The starting design is a 122-residue nanobody that sits across a strand and a helix of its target, a dodecin domain-containing protein from Nitrospirota.

Target: MNHVSKIITLVGESPNSWVEATANLIKAAQTSLHGITRVRVVEFDVKLADEKIDTYRVKAEVSFRVEK

Starting nanobody: EVQLVESGGGVVQPGRSLRLSCAASGFTISDYYMHWVRQAPGKGLEWIGNIIDEGITIYNPSLKSLVTISRDDSTNTLYLQMNSLRAEDTAIYYCARANENYVGYIGDYDYWGKGTLVTVSS

Predicted starting complex, target first:
């Protein structure tokens, strides 16, 4: 098997949850990346508006295969 | 001084293609994550896509089939190719600079261009 793994770091969000934010991040990545094998969450945070949670954000490393 | 200047907008017939340019000055475009964003009349901002490490591009899934983002490092210029344009693609198109690869939403951008208007009209 002749392939190389690459990692890129992406930031996604959702108004509802970190699970949905992660799903949104993966959907966006899939527009251009094939062979995604792992999504490693680096960081969760929330953005506040008027002292309430406005959005959930996720920063994640996406591992994918690049075939040679 | 950091500047982003969009160009290439105008009136275009439905079904046609258009390429927008974003000329960057005051920084090297390949050192940052560059985004395209648009705003249709009376609507909020919509993320189109970005270009990230080694020229990898990530798109809004709903626009993926319509757009292509590219970068020319020798001219420090970002491009947005749009195909099969429809009236709903009428918007002001902005390029923006970020320090993170925000995907699927409008992230925190430290510099914006002033925008270029695209009107799709028969």
């Amino acid at each position: 098997m002749n392939h190389v793994s690459k990692i890129i770091t992406l930031v996604g969000e959702s108004p509802n949850s970190w699970v949905e934010a992660t799903a949104n991040l993966i959907k966006a990545a899939q527009t251009s990346l094939h062979g995604i094998t792992r999504v490693r969450v680096v960081e969760f945070d929330v953005k506040l508006a008027d002292e309430k949670i406005d959005t959930y954000r996720v920063k994640a490393e996406v591992s994918f295969r690049v075939e040679k | 001084e950091v500047q982003l200047v969009e160009s290439g907008g105008g009136v275009v017939q439905p079904g046609r293609s258009l390429r927008l340019s974003c000329a960057a000055s005051g920084f090297t475009i390949s050192d940052y994550y560059m985004h395209w964003v648009r705003q249709a009349p009376g609507k909020g901002l919509e993320w189109i896509g970005n270009i990230i490490d080694e020229g990898i591009t990530i798109y809004n899934p709903s626009l993926k089939s319509l757009v292509t983002i590219s970068r020319d490092d020798s001219t420090n210029t970002l491009y947005l190719q749009m195909n099969s344009l429809r009236a709903e693609d009428t918007a002001i198109y902005y390029c923006a600079r970020a320090n993170e690869n925000y995907v699927g939403y409008i992230g925190d951008y430290d510099y914006w261009g002033k925008g270029t208007l695209v009107t799709v009209s028969s």

All structures and binding outcomes here are computed, and none is measured. Numbering is sequential along each chain, without an antibody scheme.

CDR3 lies along the target strand, where its N101 and V103 pair backbone to backbone with target V11. CDR2 and the adjoining framework cover the helix around target A28 to S32. Binder E54, E100 and D108 form salt bridges with target K6, K59 and R57, respectively. Each candidate is made from, and compared with, the best design so far, the incumbent.

## Candidate 1: I29F

I29F in CDR1 scores below the starting design. Neither side chain holds a steady target contact, and binder W47 gains one with target A28, so the contacts don't explain the loss.

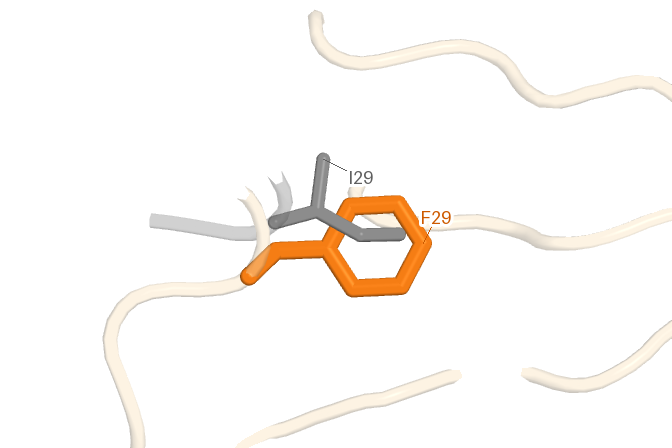
I29F, with no target residue near enough to draw; close-ups show old side chains gray, new ones orange and target residues blue. In every panel, a dashed line is a polar contact in that particular model; the text follows the consensus of the predictions, so the two can differ.

## Candidate 2: E100P

With E100P in CDR3, the modelled interface deteriorates sharply. The glutamate rests against target V11 and pairs with target K59, whereas the mutant cannot be placed reliably. Proline removes the charge and may also distort the neighbouring backbone pairing.

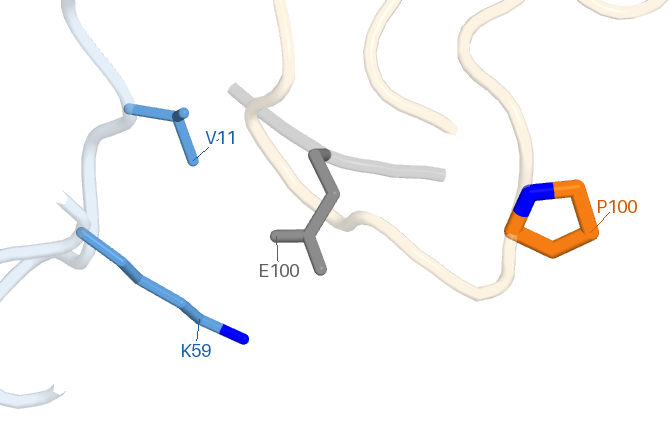
E100P laid onto the earlier pose, with target V11 and K59.

## Candidate 3: Y102I and Y105I

Y102I with Y105I, both in CDR3, comes out far behind in the prediction. Binder 102 still meets target V11, but 105 loses target V11 and G12, keeping only E13. Isoleucines may cover this strand less well than flat rings, though neither mutation is isolated.

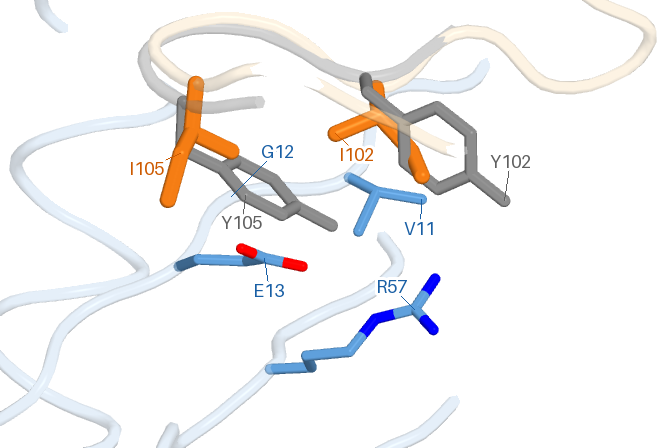
Y102I and Y105I with target V11, G12, E13 and R57.

## Candidate 4: I58N

I58N in CDR2 is much less likely to bind, by the model. The isoleucine nestles against target A28, A29 and L33, and no dependable pose emerges for asparagine. A polar amide probably suits this hydrophobic patch poorly.

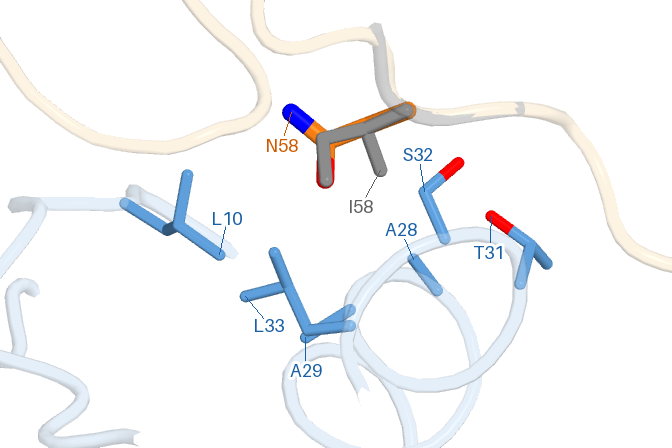
I58N laid onto the earlier pose, near target A28, A29 and L33.

## Candidate 5: V103Y

The CDR3 mutation V103Y scores far below the incumbent. Valine fits among target L10, L25 and A28, while tyrosine keeps no stable contact. The pose shifts and binder E100 loses its salt bridge, suggesting the ring is too large here.

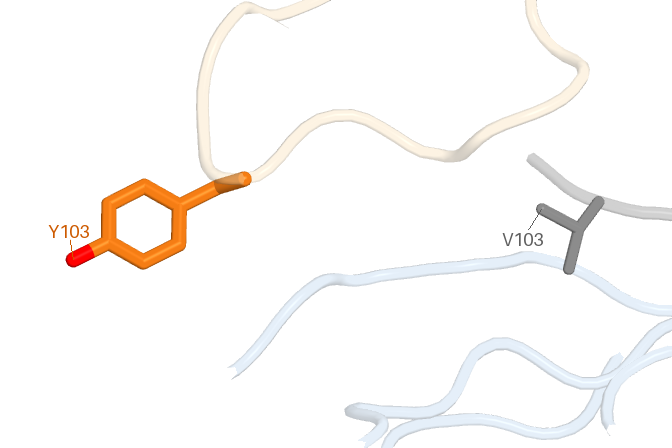
V103Y, with the old binder laid onto the new pose and no target residue near enough to draw.

## Candidate 6: N99L and I106H

With N99L and I106H in CDR3, the modelled interface improves, and both are carried forward. Binder 99 has no steady contact before or after. I106 has none either, but H106 makes backbone hydrogen bonds to target E13, K47 and R57, adds a side-chain bond to E13, and leans on target T55. That points to the polar histidine, although the pair is not separated.

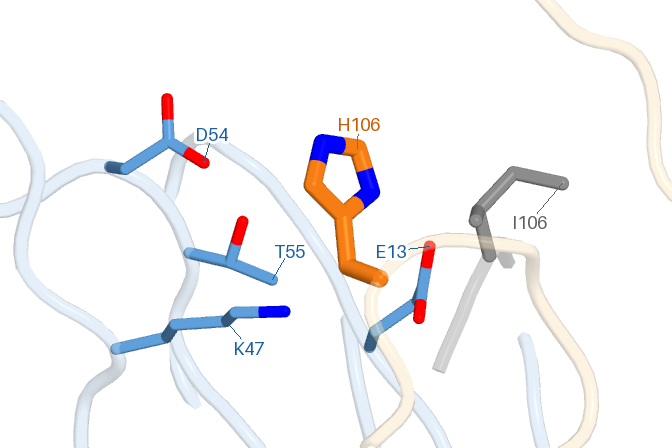
I106H, with the old binder laid onto the new pose, near target E13, K47, D54 and T55.

## Candidate 7: E100A

E100A is expected to hurt. Alanine gives up the salt bridge and packing with target K59 and only grazes target V11. As with proline, the lost charge pairing is a plausible cause.

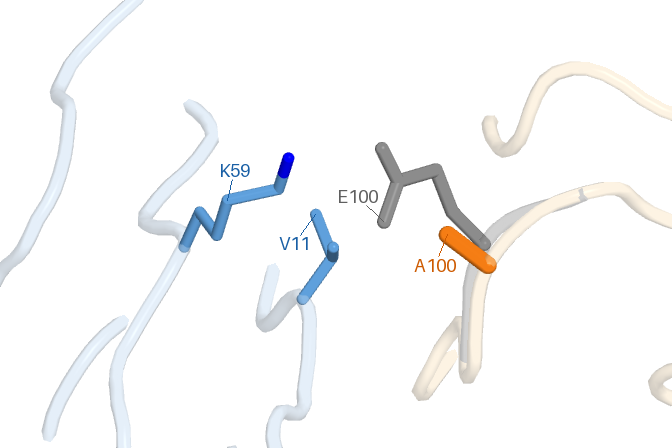
E100A with target V11 and K59.

## Candidate 8: Y105P

Y105P comes out ahead in the prediction and becomes the incumbent. Tyrosine's backbone hydrogen bond to target E13 gives way to a faint touch, so the contacts don't explain the gain. Proline may steady the loop beside binder H106.

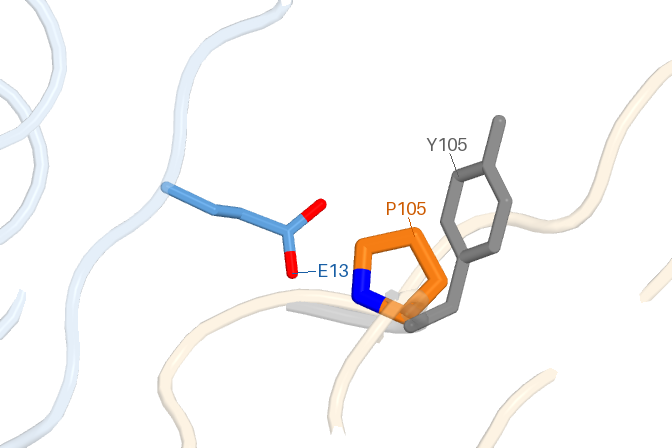
Y105P with target E13.

## Candidate 9: P105F and H106T

Together, P105F and H106T score far below the incumbent. F105 regains the backbone bond to target E13, and T106 keeps most of histidine's contacts but loses the bond to target R57. Either that loss or a looser loop could be responsible.

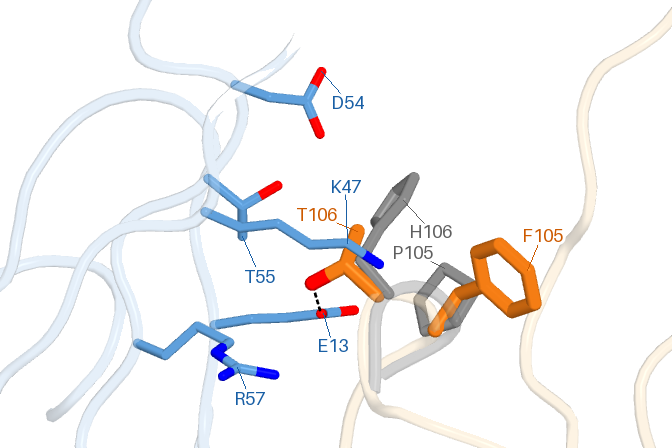
P105F and H106T with target E13, K47, T55 and R57.

## Candidate 10: G107R

The model makes G107R in CDR3 much less likely to bind. Glycine skims target E13, K47 and R57; arginine finds no lasting contact, and binder H106 loses its backbone bonds to target E13 and K47. Bulk, or positive charge beside basic residues, may displace the loop.

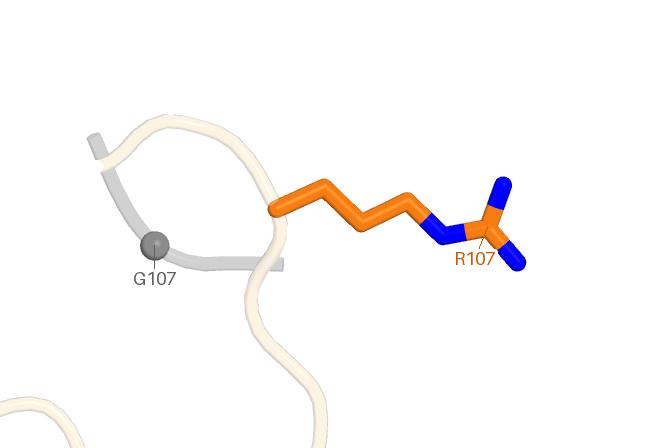
G107R, with the old binder laid onto the new pose and no target residue near enough to draw.

## Candidate 11: P105K and G107Q

P105K with G107Q falls far behind in the prediction. K105 gains a backbone bond to target E13, which Q107 only brushes, while binder H106 loses its bonds to target K47 and R57. Losing the proline, the glycine or both may reshape the loop.

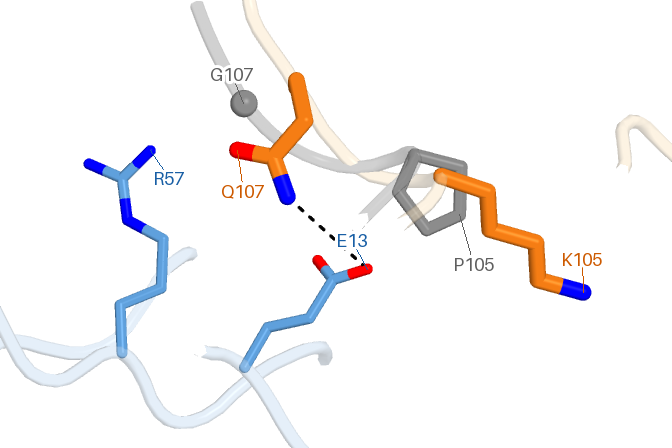
P105K and G107Q with target E13 and R57.

## Candidate 12: V103I

V103I scores about level with the incumbent, so valine stays. Isoleucine preserves the contacts with target L10 and A28 and the backbone pairing with target V11, which it now also lies against. An extra methyl group appears tolerated.

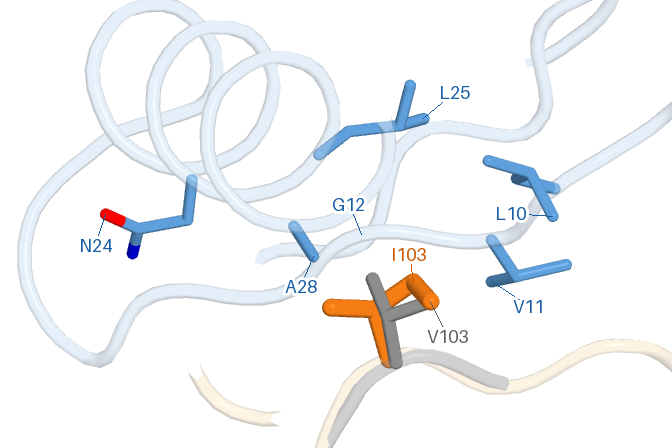
V103I with target L10, V11, L25 and A28.

## Candidate 13: N101A

N101A in CDR3 is expected to help, and it is kept. Alanine gives up asparagine's hydrogen bond to the target T9 backbone and its contact with target L10, but retains the pairing with V11. Binder W47 and E100 gain packing against target A28 and K59, respectively, so a smaller residue may let the surfaces settle together.

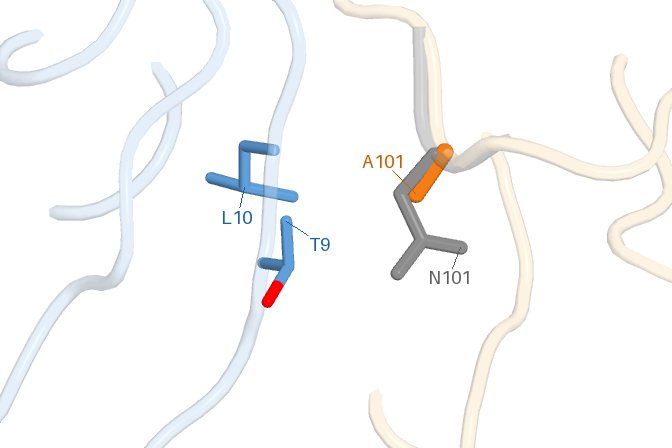
N101A with target T9 and L10.

## Candidate 14: A101Y

With A101Y, the modelled interface deteriorates. Tyrosine keeps the backbone pairing and reaches target L10, and binder D108 gains a salt bridge with target K47. These added contacts don't explain the decline, though it fits a preference for a small residue here.

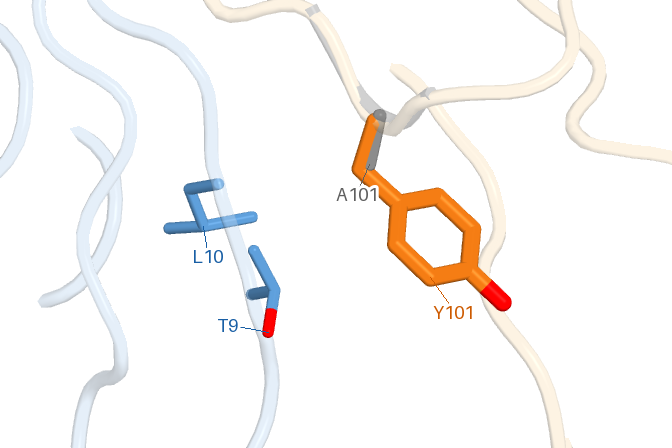
A101Y with target T9 and L10.

## Candidate 15: T57Q

T57Q in CDR2 leaves the prediction essentially unchanged and is not kept. Both residues make a backbone hydrogen bond to target S32, which presumably depends little on the side chain.

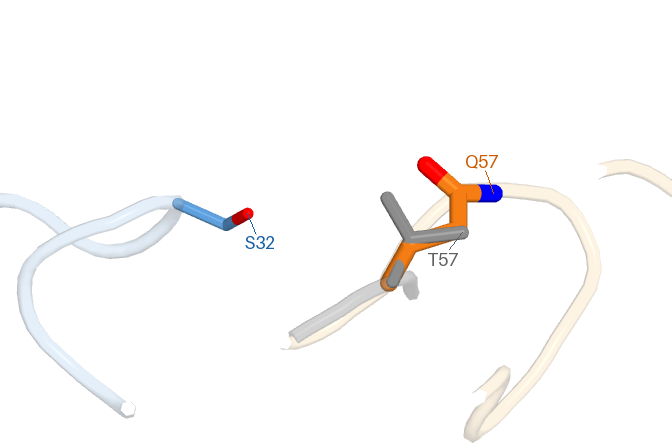
T57Q with target S32.

## Candidate 16: E54D and V103Y

Combining E54D in CDR2 with V103Y is expected to hurt badly. The shorter acid still reaches target K6. Y103 keeps the backbone pairing and target A28, but trades target L10 and L25 for N24. Tyrosine is the likelier culprit, given its earlier result alone.

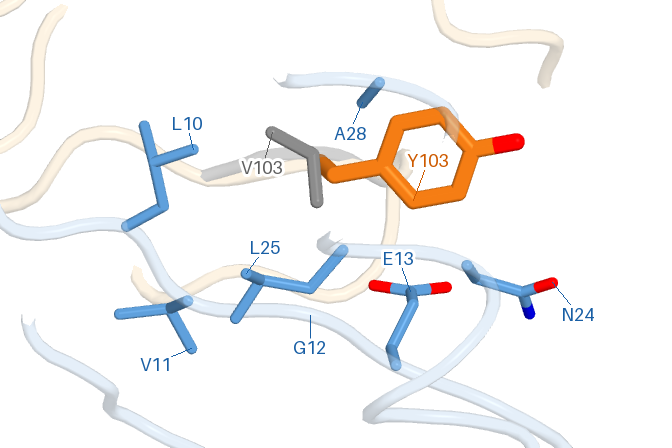
V103Y with target L10, V11, N24, L25 and A28.

## Candidate 17: G107W

G107W scores below the incumbent. Glycine's light contacts give way to no steady ones, and binder H106 loses its backbone bonds to target K47 and R57. Again, a side chain here seems to unseat its neighbour.

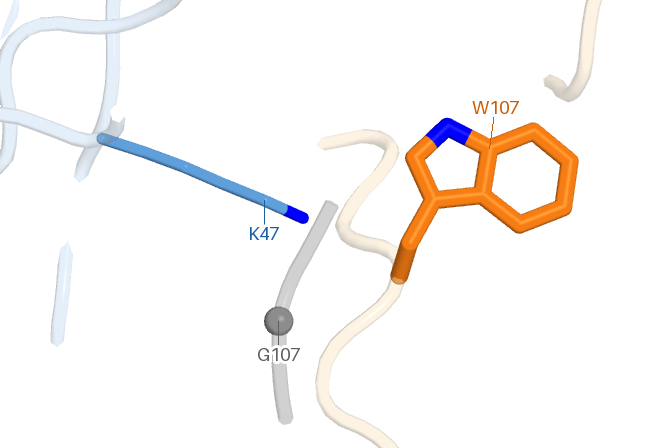
G107W, with the old binder laid onto the new pose, near target K47.

## Candidate 18: I52T and Y102T

With I52T in CDR2 and Y102T in CDR3, the modelled interface deteriorates greatly. T52 loses isoleucine's contact with target I8, and T102 only grazes target V11, where tyrosine rests. Binder H106 also loses hydrogen bonds to target E13 and R57. Both mutations remove nonpolar surface, and either could account for the drop.

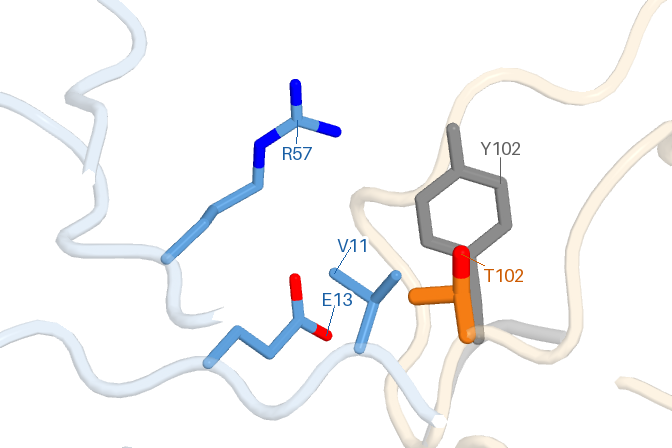
Y102T with target V11, E13 and R57.

## The final design

The best design is candidate 13, carrying N99L, N101A, Y105P and I106H. It scores far above the start, and its interface is predicted with confidence.

Final nanobody: EVQLVESGGGVVQPGRSLRLSCAASGFTISDYYMHWVRQAPGKGLEWIGNIIDEGITIYNPSLKSLVTISRDDSTNTLYLQMNSLRAEDTAIYYCARALEAYVGPHGDYDYWGKGTLVTVSS

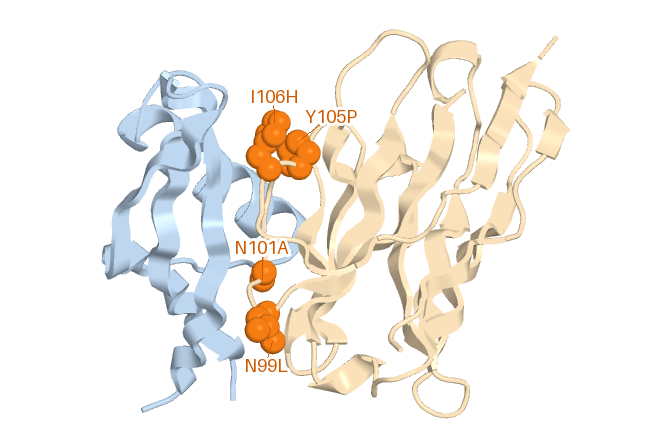
The final complex, with the target pale blue, the binder pale orange and side chains that differ from the start as orange spheres.

Along the target strand, the predictions favor backbone pairing with V11 through a small alanine at binder 101 and a compact aliphatic residue, valine or isoleucine, at 103. They favor glutamate at binder 100, opposite target K59. Near target E13, K47 and R57, they favor proline, histidine and glycine at binder 105 to 107, although histidine is only tested in paired mutations.

On the helix, they favor a hydrophobic side chain at binder 58, flanked by contacts from binder W47, Y59, P61 and K64. Nonpolar cover from binder I52 and Y102 also looks worth keeping, again on paired evidence, and binder E54 and D108 retain their salt bridges.

The binder changes to avoid, by the model, are losing the acid at 100, a polar residue such as asparagine at 58, a bulky ring at 101 or 103, and a large side chain in place of G107.